# Shaping a minibinder against a bacterial chorismate pyruvate-lyase

The target is a probable chorismate pyruvate-lyase from Ralstonia nicotianae. The site is a patch of loops and helices that mixes nonpolar side chains with several arginines.

Target sequence: MSGAAMSYPRSPWRGALPPMAVYGQHWARWAVGVNSLTARLRAASSSFRVELLGQGRALPLRDEWRCLGLPRAAETLAREVLLICDEAPVVYAHTIVHPRSVAADWPFLRALGTQPLGHALFADPRVARGAFEFALLDGRHPLVKRAHAALGGTPPGAMARLPARRSVFRRGVSAMLVTEVFLPALAVFDPPPMM

Starting binder, 67 residues: MSKKEEIKKLDEEMKKLEKEMVKIARKRGYKVDPDEGYNEDDPPEDEEIDKLAEEMYFLMVEKAKVQ

Backbone model:
């Protein structure tokens, strides 16, 4: 157990999936798919919708500003949604948009409303998706707190954990970070065969 | 049992697991305050805590099925 201070990373995000002891293979199959998560959720369910929780200016979280090269104090445009399959919330998504992004680079953001962000991003050939990072976020993480608040009911304890992934989408000098927290109800849906 | 009673029972079970994990974590010197340092003092990998966290996850799944 030597080197404990050296083995405590400052960020929960990693380029590889966490060990499989938690959640097993199921969440890994959802997390690593190359297809749009939205398309996969539609294929795995009888109904699918997006619920907009909020959109507005916000400061990035402590573990987000490095992804976009932002100082901690810089405001971003933030968007929060639930992805809902068969009336069960299965994903909480948090997006931040680099403040130097111009409206011409992301024209669909103003018109999105409750439309899935992933569909619009995959339709634009000039958008490049960075590599995924993965985490098991615990109840101290603001995104876990926000996800549970959106579901209603009891706030999470510090030791409650949810799996999550994120990636940066880029188009020219514009960038956004999309973070997806996989909610417990997702466990009852099977990802479709790889396409 | 009513939907509300099932959720209350699952919440009580999850609270018991949380207390057990906090007790272990405090004994081992890990930070467990929900308002404290989420991205700079990540809990170390810990087999006993990880097992209980998996049990907690399955309770969260059961609660989601009831709702």
């Amino acid at each position: 157990m030597s080197g404990a201070a050296m083995s405590y990373p400052r960020s929960p995000w990693r380029g590889a999936l966490p060990p499989m002891a938690v959640y097993g293979q199921h969440w890994a199959r959802w997390a690593v798919g190359v297809n749009s998560l939205t398309a996969r959720l539609r294929a795995a369910s009888s109904s699918f919708r997006v619920e907009l929780l909020g959109q507005g200016r916000a400061l990035p979280l402590r573990d987000e500003w490095r992804c976009l090269g932002l100082p901690r104090a810089a405001e971003t445009l933030a968007r929060e949604v639930l992805l809902i399959c068969d009336e069960a919330p299965v994903v909480y998504a948090h997006t931040i948009v680099h403040p130097r992004s111009v409206a011409a680079d992301w024209p669909f953001l103003r018109a999105l409303g409750t439309q899935p962000l992933g569909h619009a991003l995959f339709a634009d050939p000039r958008v490049a998706r960075g590599a995924f990072e993965f985490a098991l976020l615990d109840g101290r993480h603001p995104l876990v707190k926000r996800a549970h608040a959106a579901l209603g009911g009891t706030p999470p304890g510090a030791m409650a954990r949810l799996p999550a992934r994120r990636s940066v989408f880029r188009r020219g000098v514009s960038a956004m970070l999309v973070t997806e927290v996989f909610l417990p109800a997702l466990a009852v849906f099977d990802p479709p065969p790889m396409m | 049992m009513s939907k509300k009673e099932e959720i209350k029972k699952l919440d009580e079970e999850m609270k018991k697991l949380e207390k057990e994990m906090v007790k272990i974590a405090r004994k081992r010197g890990y930070k467990v305050d929900p308002d404290e340092g989420y991205n700079e003092d990540d809990p170390p990998e810990d087999e006993e805590i990880d097992k209980l966290a998996e049990e907690m996850y399955f309770l969260m799944v059961e609660k989601a099925k009831v709702q």

The binder has two helices joined by a long loop. On its first helix, E18 and M21 meet target M159, while loop residue Y38 nestles against target R62 and P142. The second helix runs past target R161 and Y23 to the helix carrying target P184.

All structures and effects on binding described here come from a structure prediction model, not from experiments. Each round makes one or two swaps in the template, the best binder so far.

## The loop and the second helix

Round 1 makes the swap N39->W at a loop position that only grazes target R10. Predicted binding is about the same, and the starting design remains the template. The tryptophan lies against target P9, R10, R62 and D63, and binder D41 and D42 gain salt bridges, so extra contacts alone need not improve a design.

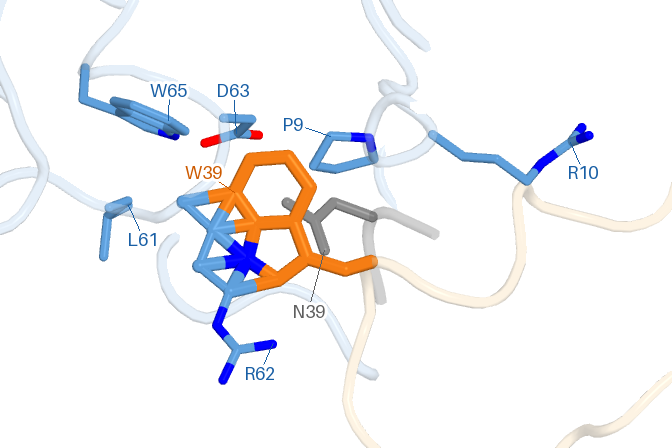
The N39->W swap, with the old side chain gray, the new one orange and target residues, including P9, R10, R62 and D63, blue. Here and below, any dashes link polar atoms that lie close in one sampled model; the description keeps to bonds found in a majority of the models.

In round 2, E54->W replaces a second-helix glutamate that rests on target A21. Again no real change in affinity is expected, and the swap is set aside. The ring reaches target M20, Y23, G24, W27 and L136, which suggests room for bulk but little reward for it.

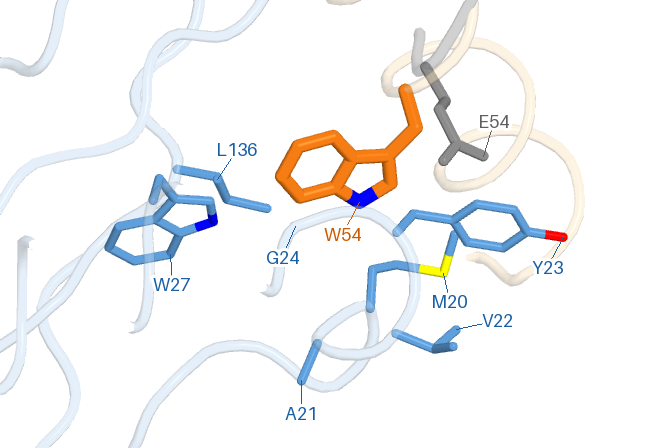
E54->W beside target M20, A21, Y23 and W27.

Round 3 shortens the same neighbor of target A21 with E54->D. The result is a large predicted loss, and the binder can no longer be placed reliably. Since tryptophan is tolerated and aspartate keeps the original charge, the likelier cause is aspartate's short reach or its poor fit to a helix.

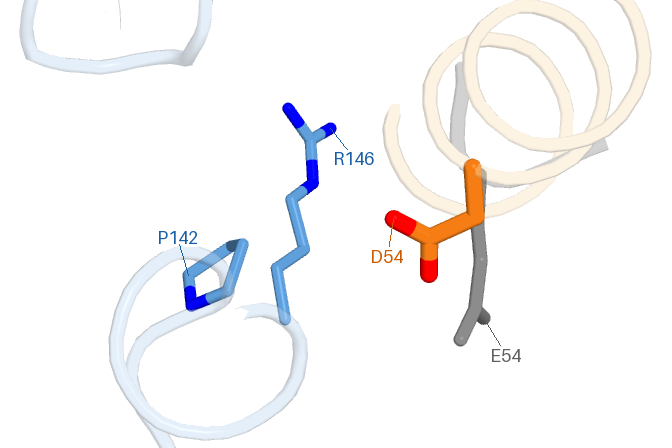
E54->D with target P142 and R146, the old binder overlaid on the new pose.

Round 4 tries P44->L, at a loop proline with no lasting hold on the target. This variant is predicted to bind much more weakly. It has no dependable pose, so contacts cannot explain the result, though a change in loop shape is possible.

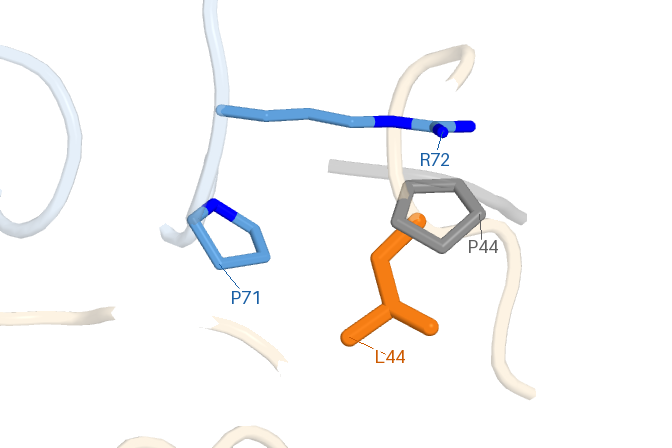
P44->L with target P71 and R72, the old binder overlaid on the new pose.

Near the end of the second helix, binder A64 sits against target P184 and A185, and round 5 tests A64->S. The swap is expected to reduce affinity. Serine keeps target A185 but loses P184, perhaps because a hydroxyl is poorly suited to this nonpolar spot.

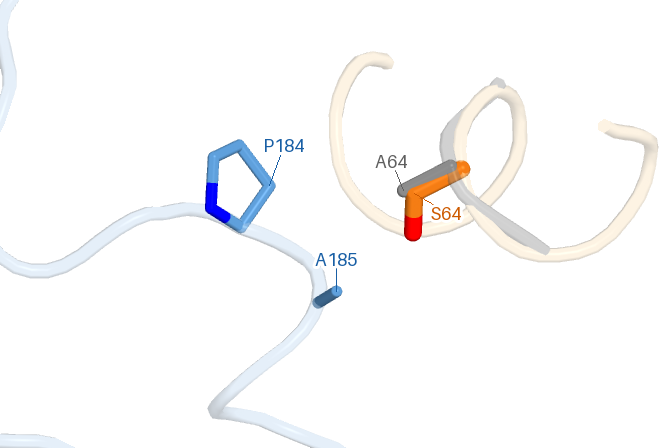
A64->S next to target P184 and A185.

## Around target M159 and R161

Round 6 combines M21->G and D50->E. The methionine leans on target M159, and the aspartate forms a salt bridge with target R161. Predicted binding is stronger, and the double variant becomes the template. Both new residues make only faint contact with those partners, while binder V32 gains target A158 and binder M56 gains target M159. This round alone cannot say which swap is responsible.

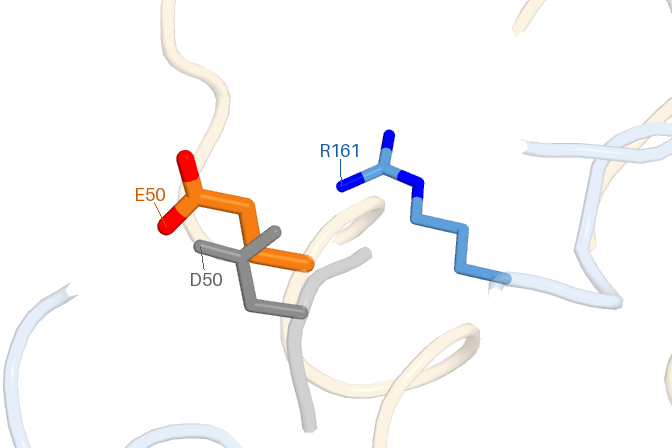
D50->E beside target R161.

Round 7 applies G21->M to the glycine that skims target M159, leaving binder E50 in place. A predicted loss follows, which isolates glycine as useful. Methionine regains target M159, but binder I49 loses that residue and binder A53 loses target R161. Glycine usually destabilizes a helix, yet here its small size may let the second helix settle against the target.

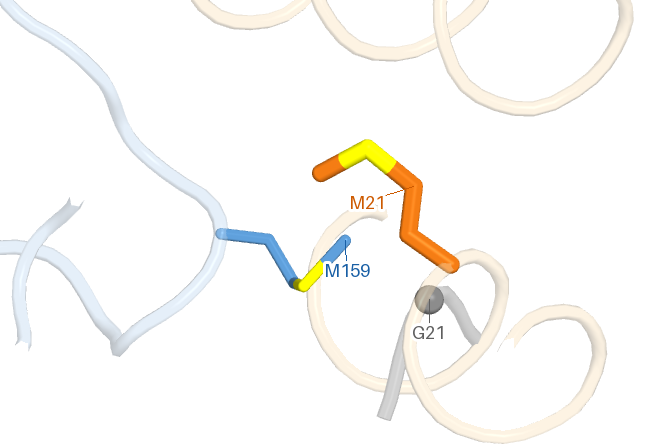
G21->M beside target M159.

Binder M56 touches target M159 and A160, and round 8 makes M56->L. Predicted affinity hardly moves, so methionine stays. Leucine holds only target M159, but another nonpolar side chain of similar size appears to be adequate.

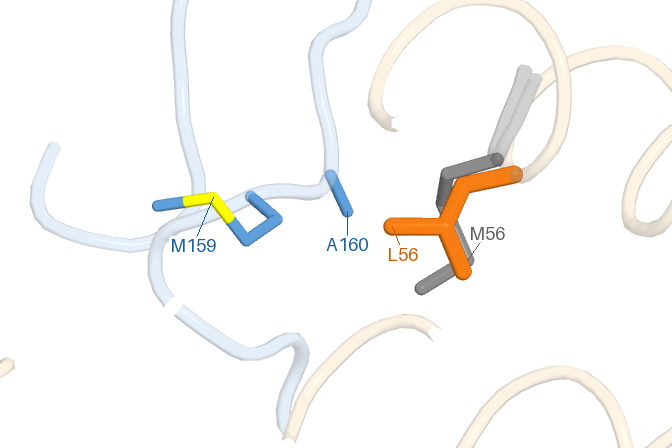
M56->L with target M159 and A160.

## The loop and the target's arginines

Round 9 brings E40->D to a loop glutamate that lies along target R62 and pairs with its charge. The swap is expected neither to help nor to hurt, and is not kept. Aspartate merely brushes target P9 and R62, while binder E50 gains a salt bridge to target R161. The original pairing may be dispensable, or the new one may offset it.

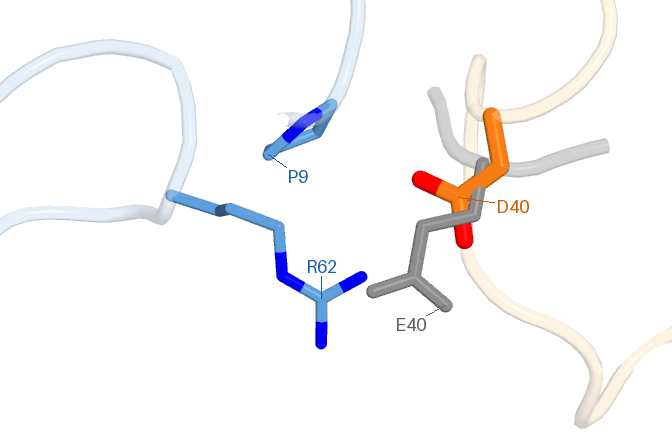
E40->D near target P9 and R62.

Round 10 returns to binder P44, still without a steady partner, and tries P44->I. There is a slight predicted gain, and isoleucine joins the template. Its side chain rests on target R140, its backbone hydrogen-bonds to target R161, and binder D41 pairs with target R62. Given leucine's result, nonpolar character alone is not the explanation. Isoleucine's branching near the backbone may suit the loop, although the two swaps are made in different templates.

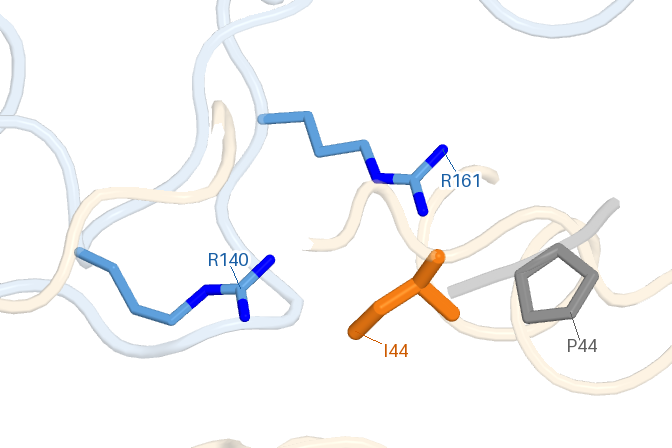
P44->I with target R140 and R161, the old binder overlaid on the new pose.

In round 11, A53->E puts an acid where the second helix meets target R161. The variant is predicted to bind slightly more weakly. Glutamate forms a salt bridge with that arginine and touches target M159, but binder K31 loses its hydrogen bond to target R140 and binder A64 leaves target P184. Fitting the longer side chain may nudge the binder out of position.

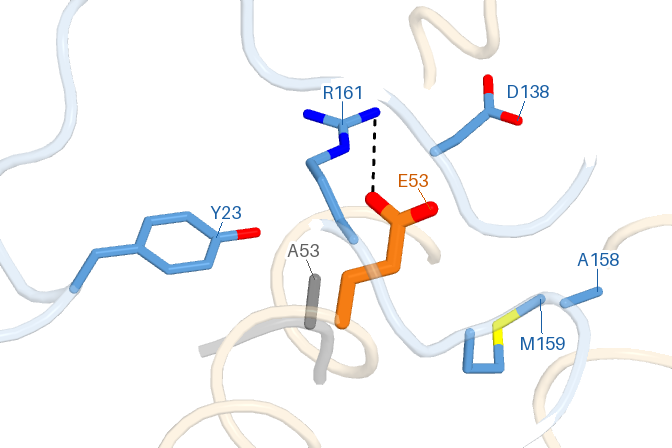
A53->E among target Y23, M159 and R161.

Round 12 repeats E40->D in the current template, where the glutamate touches target S11 and P12, pairs with target R62 and sits near the like charge of target D63. Predicted binding is essentially unchanged, and glutamate stays. The aspartate's backbone hydrogen-bonds to target R140. Neutral results in both templates suggest that the acid's length matters little.

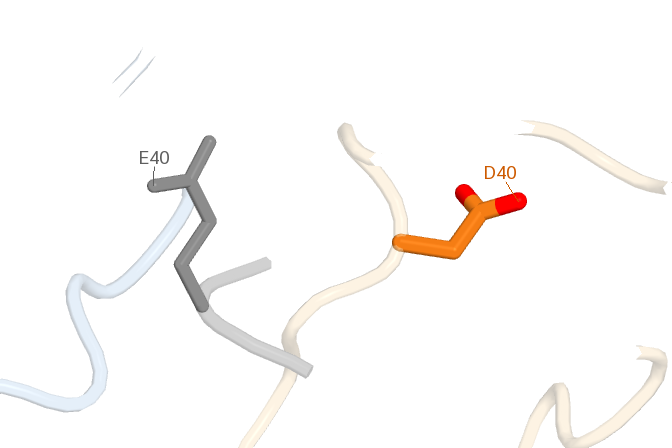
E40->D, with the old binder overlaid on the new pose.

## The first helix and other points of contact

Round 13 retests G21->M with binder I44 present and the glycine still only grazing target M159. The swap is again expected to hurt. Methionine contacts target M159 while binder I49 and M56 both lose it, supporting the idea that bulk here competes with the second helix.

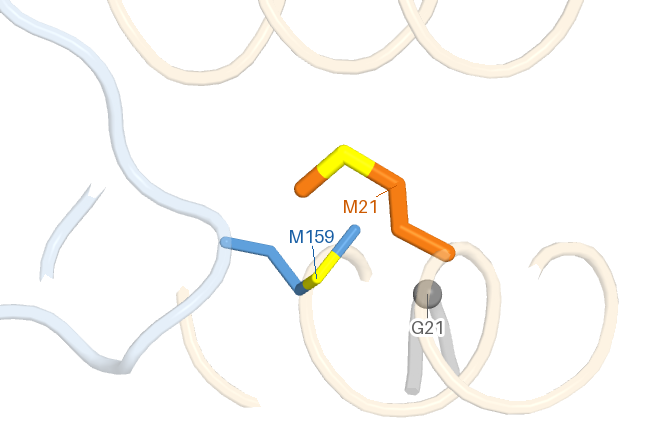
G21->M next to target M159.

Round 14 uses D41->E to lengthen the loop acid paired with target R62. Expected affinity stays level, and the template is unchanged. The new residue makes backbone hydrogen bonds with target R10 and S11 and a salt bridge with target R66, while binder E40 loses its bridge to target R62. The loop seems to trade one set of polar partners for another of similar worth.

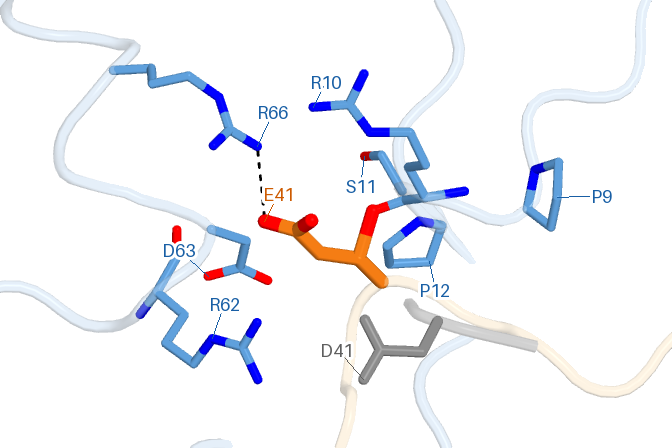
D41->E among target R10, S11, R62 and R66.

Round 15 pairs E18->Y with K65->Y. The glutamate lies against target G157 and M159 and hydrogen-bonds to the backbone of target A158 and M159, while the lysine rests on target V188. Predicted binding is far weaker. The binder adopts a different pose, with its Y18 near target W106 and L109 and its Y65 near target T38 and V81. Losing the glutamate's hydrogen bonds is a plausible cause, but neither swap is tested alone.

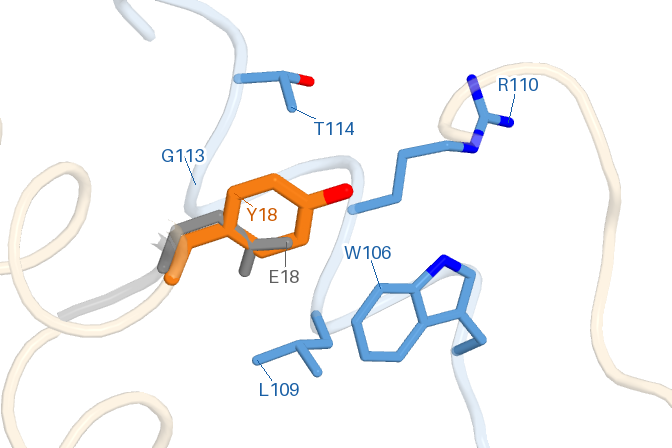
E18->Y with target W106, L109 and R110, the old binder overlaid on the new pose.

## The second helix and the adjoining loop

Round 16 makes E50->D, at a glutamate that scarcely reaches target R161. This variant is predicted to bind more tightly and becomes the template. The salt bridge with target R161 returns, although binder D41 loses its own with target R62. The shorter acid probably holds its charge in a better position, which also suggests that glycine carries the gain in round 6.

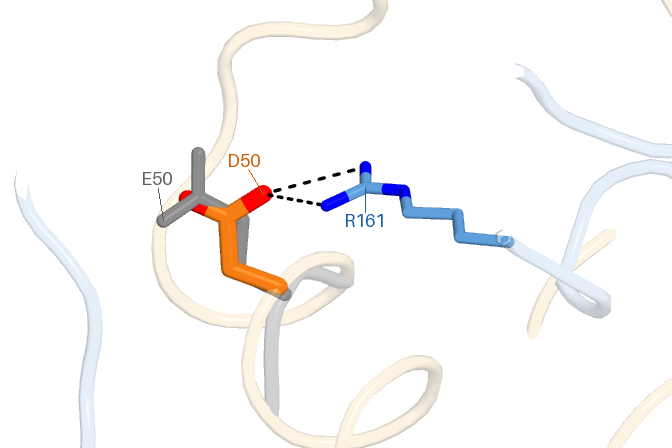
E50->D beside target R161.

Round 17 introduces L52->W and V61->W. The leucine lightly brushes target M159, and the valine fits against target P184 and A187. Together the swaps are expected to reduce affinity sharply, and no trustworthy pose emerges. Large rings may crowd the helix face, but the blame cannot be divided between them.

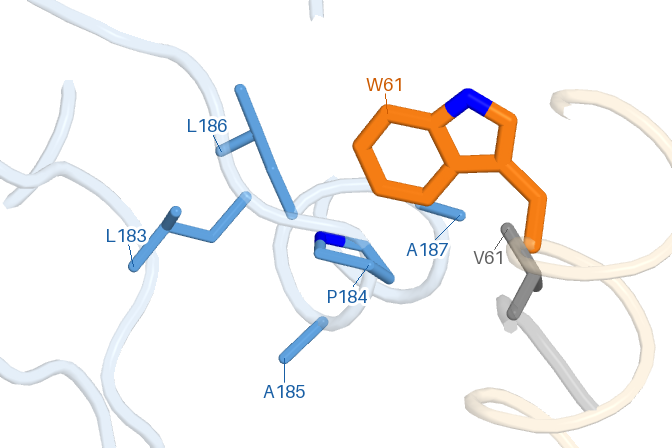
V61->W near target P184, A185 and A187.

In round 18, D42->Y changes a loop residue whose backbone hydrogen-bonds to target R140. There is no clear predicted gain or loss, so aspartate stays. Tyrosine settles against target P12, L137, D138 and H141, but binder E45 loses a salt bridge to target R10, possibly cancelling any benefit.

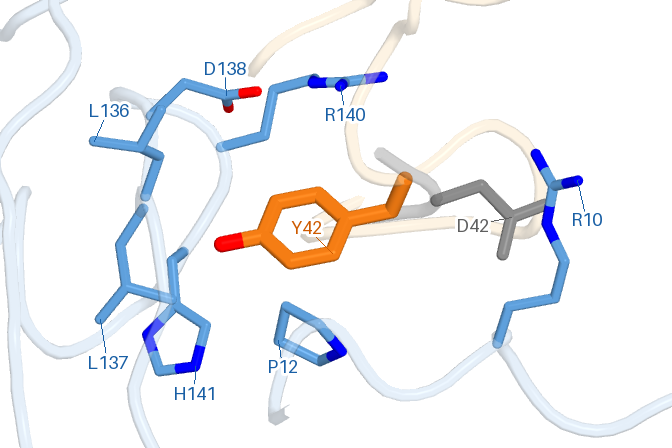
D42->Y among target P12, L137, D138, R140 and H141.

Round 19 tries A53->Y at the alanine lying against target R161. The predicted loss is large. Tyrosine touches target M159 and R161 and hydrogen-bonds to target Y23 and A158, yet binder V32, P43 and E45 each lose a contact. As with glutamate, a larger residue here seems to disturb the fit elsewhere.

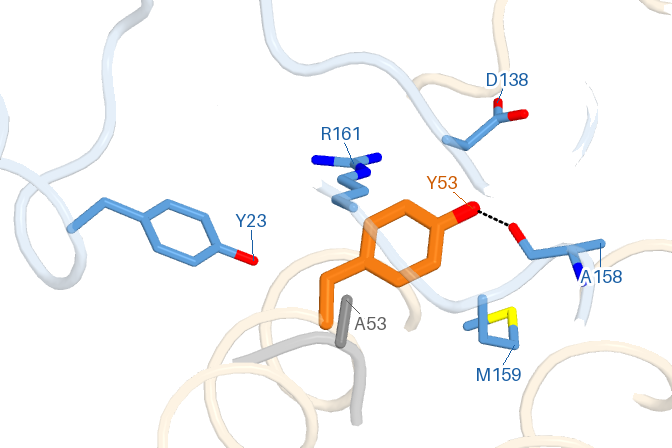
A53->Y among target Y23, A158, M159 and R161.

## The interface as a whole

The best design is the template from round 16. It differs from the start only by M21->G and P44->I, yet it is predicted to bind far more tightly, with a confidently modelled interface.

Final sequence: MSKKEEIKKLDEEMKKLEKEGVKIARKRGYKVDPDEGYNEDDPIEDEEIDKLAEEMYFLMVEKAKVQ

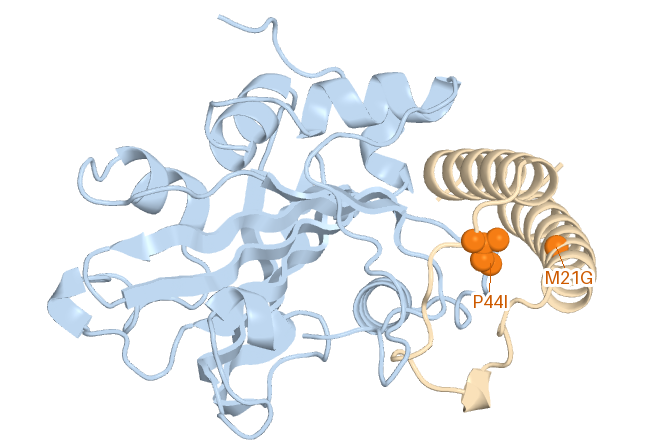
The final complex, with the target pale blue, the binder pale orange and side chains that differ from the start as orange spheres.

The predictions favor a binder that fits closely around target M159 and R161. Binder E18 hydrogen-bonds to the target backbone there, and nonpolar I49 and M56 cover the methionine, with leucine also tolerated at 56. Glycine is preferred to methionine at binder position 21, aspartate to glutamate at 50, and a small alanine at 53. Farther along, binder Y57 meets target Y23, and binder M60, V61, A64 and K65 cover the target helix from P184 to V188, with alanine favored over serine at 64.

In the binder's loop, Y38 lies against target R62 and P142, E45 pairs with target R10 and R14, and isoleucine at 44 brings a small predicted gain beside target R140. Binder positions 39 to 42 accept the swaps tried without benefit.

The predictions argue against bulk at binder position 53, aspartate at 54 and leucine at 44, and against the paired aromatic swaps at 18 and 65 or at 52 and 61. They favor side chains that preserve the fit of the whole interface over those that merely add local contacts.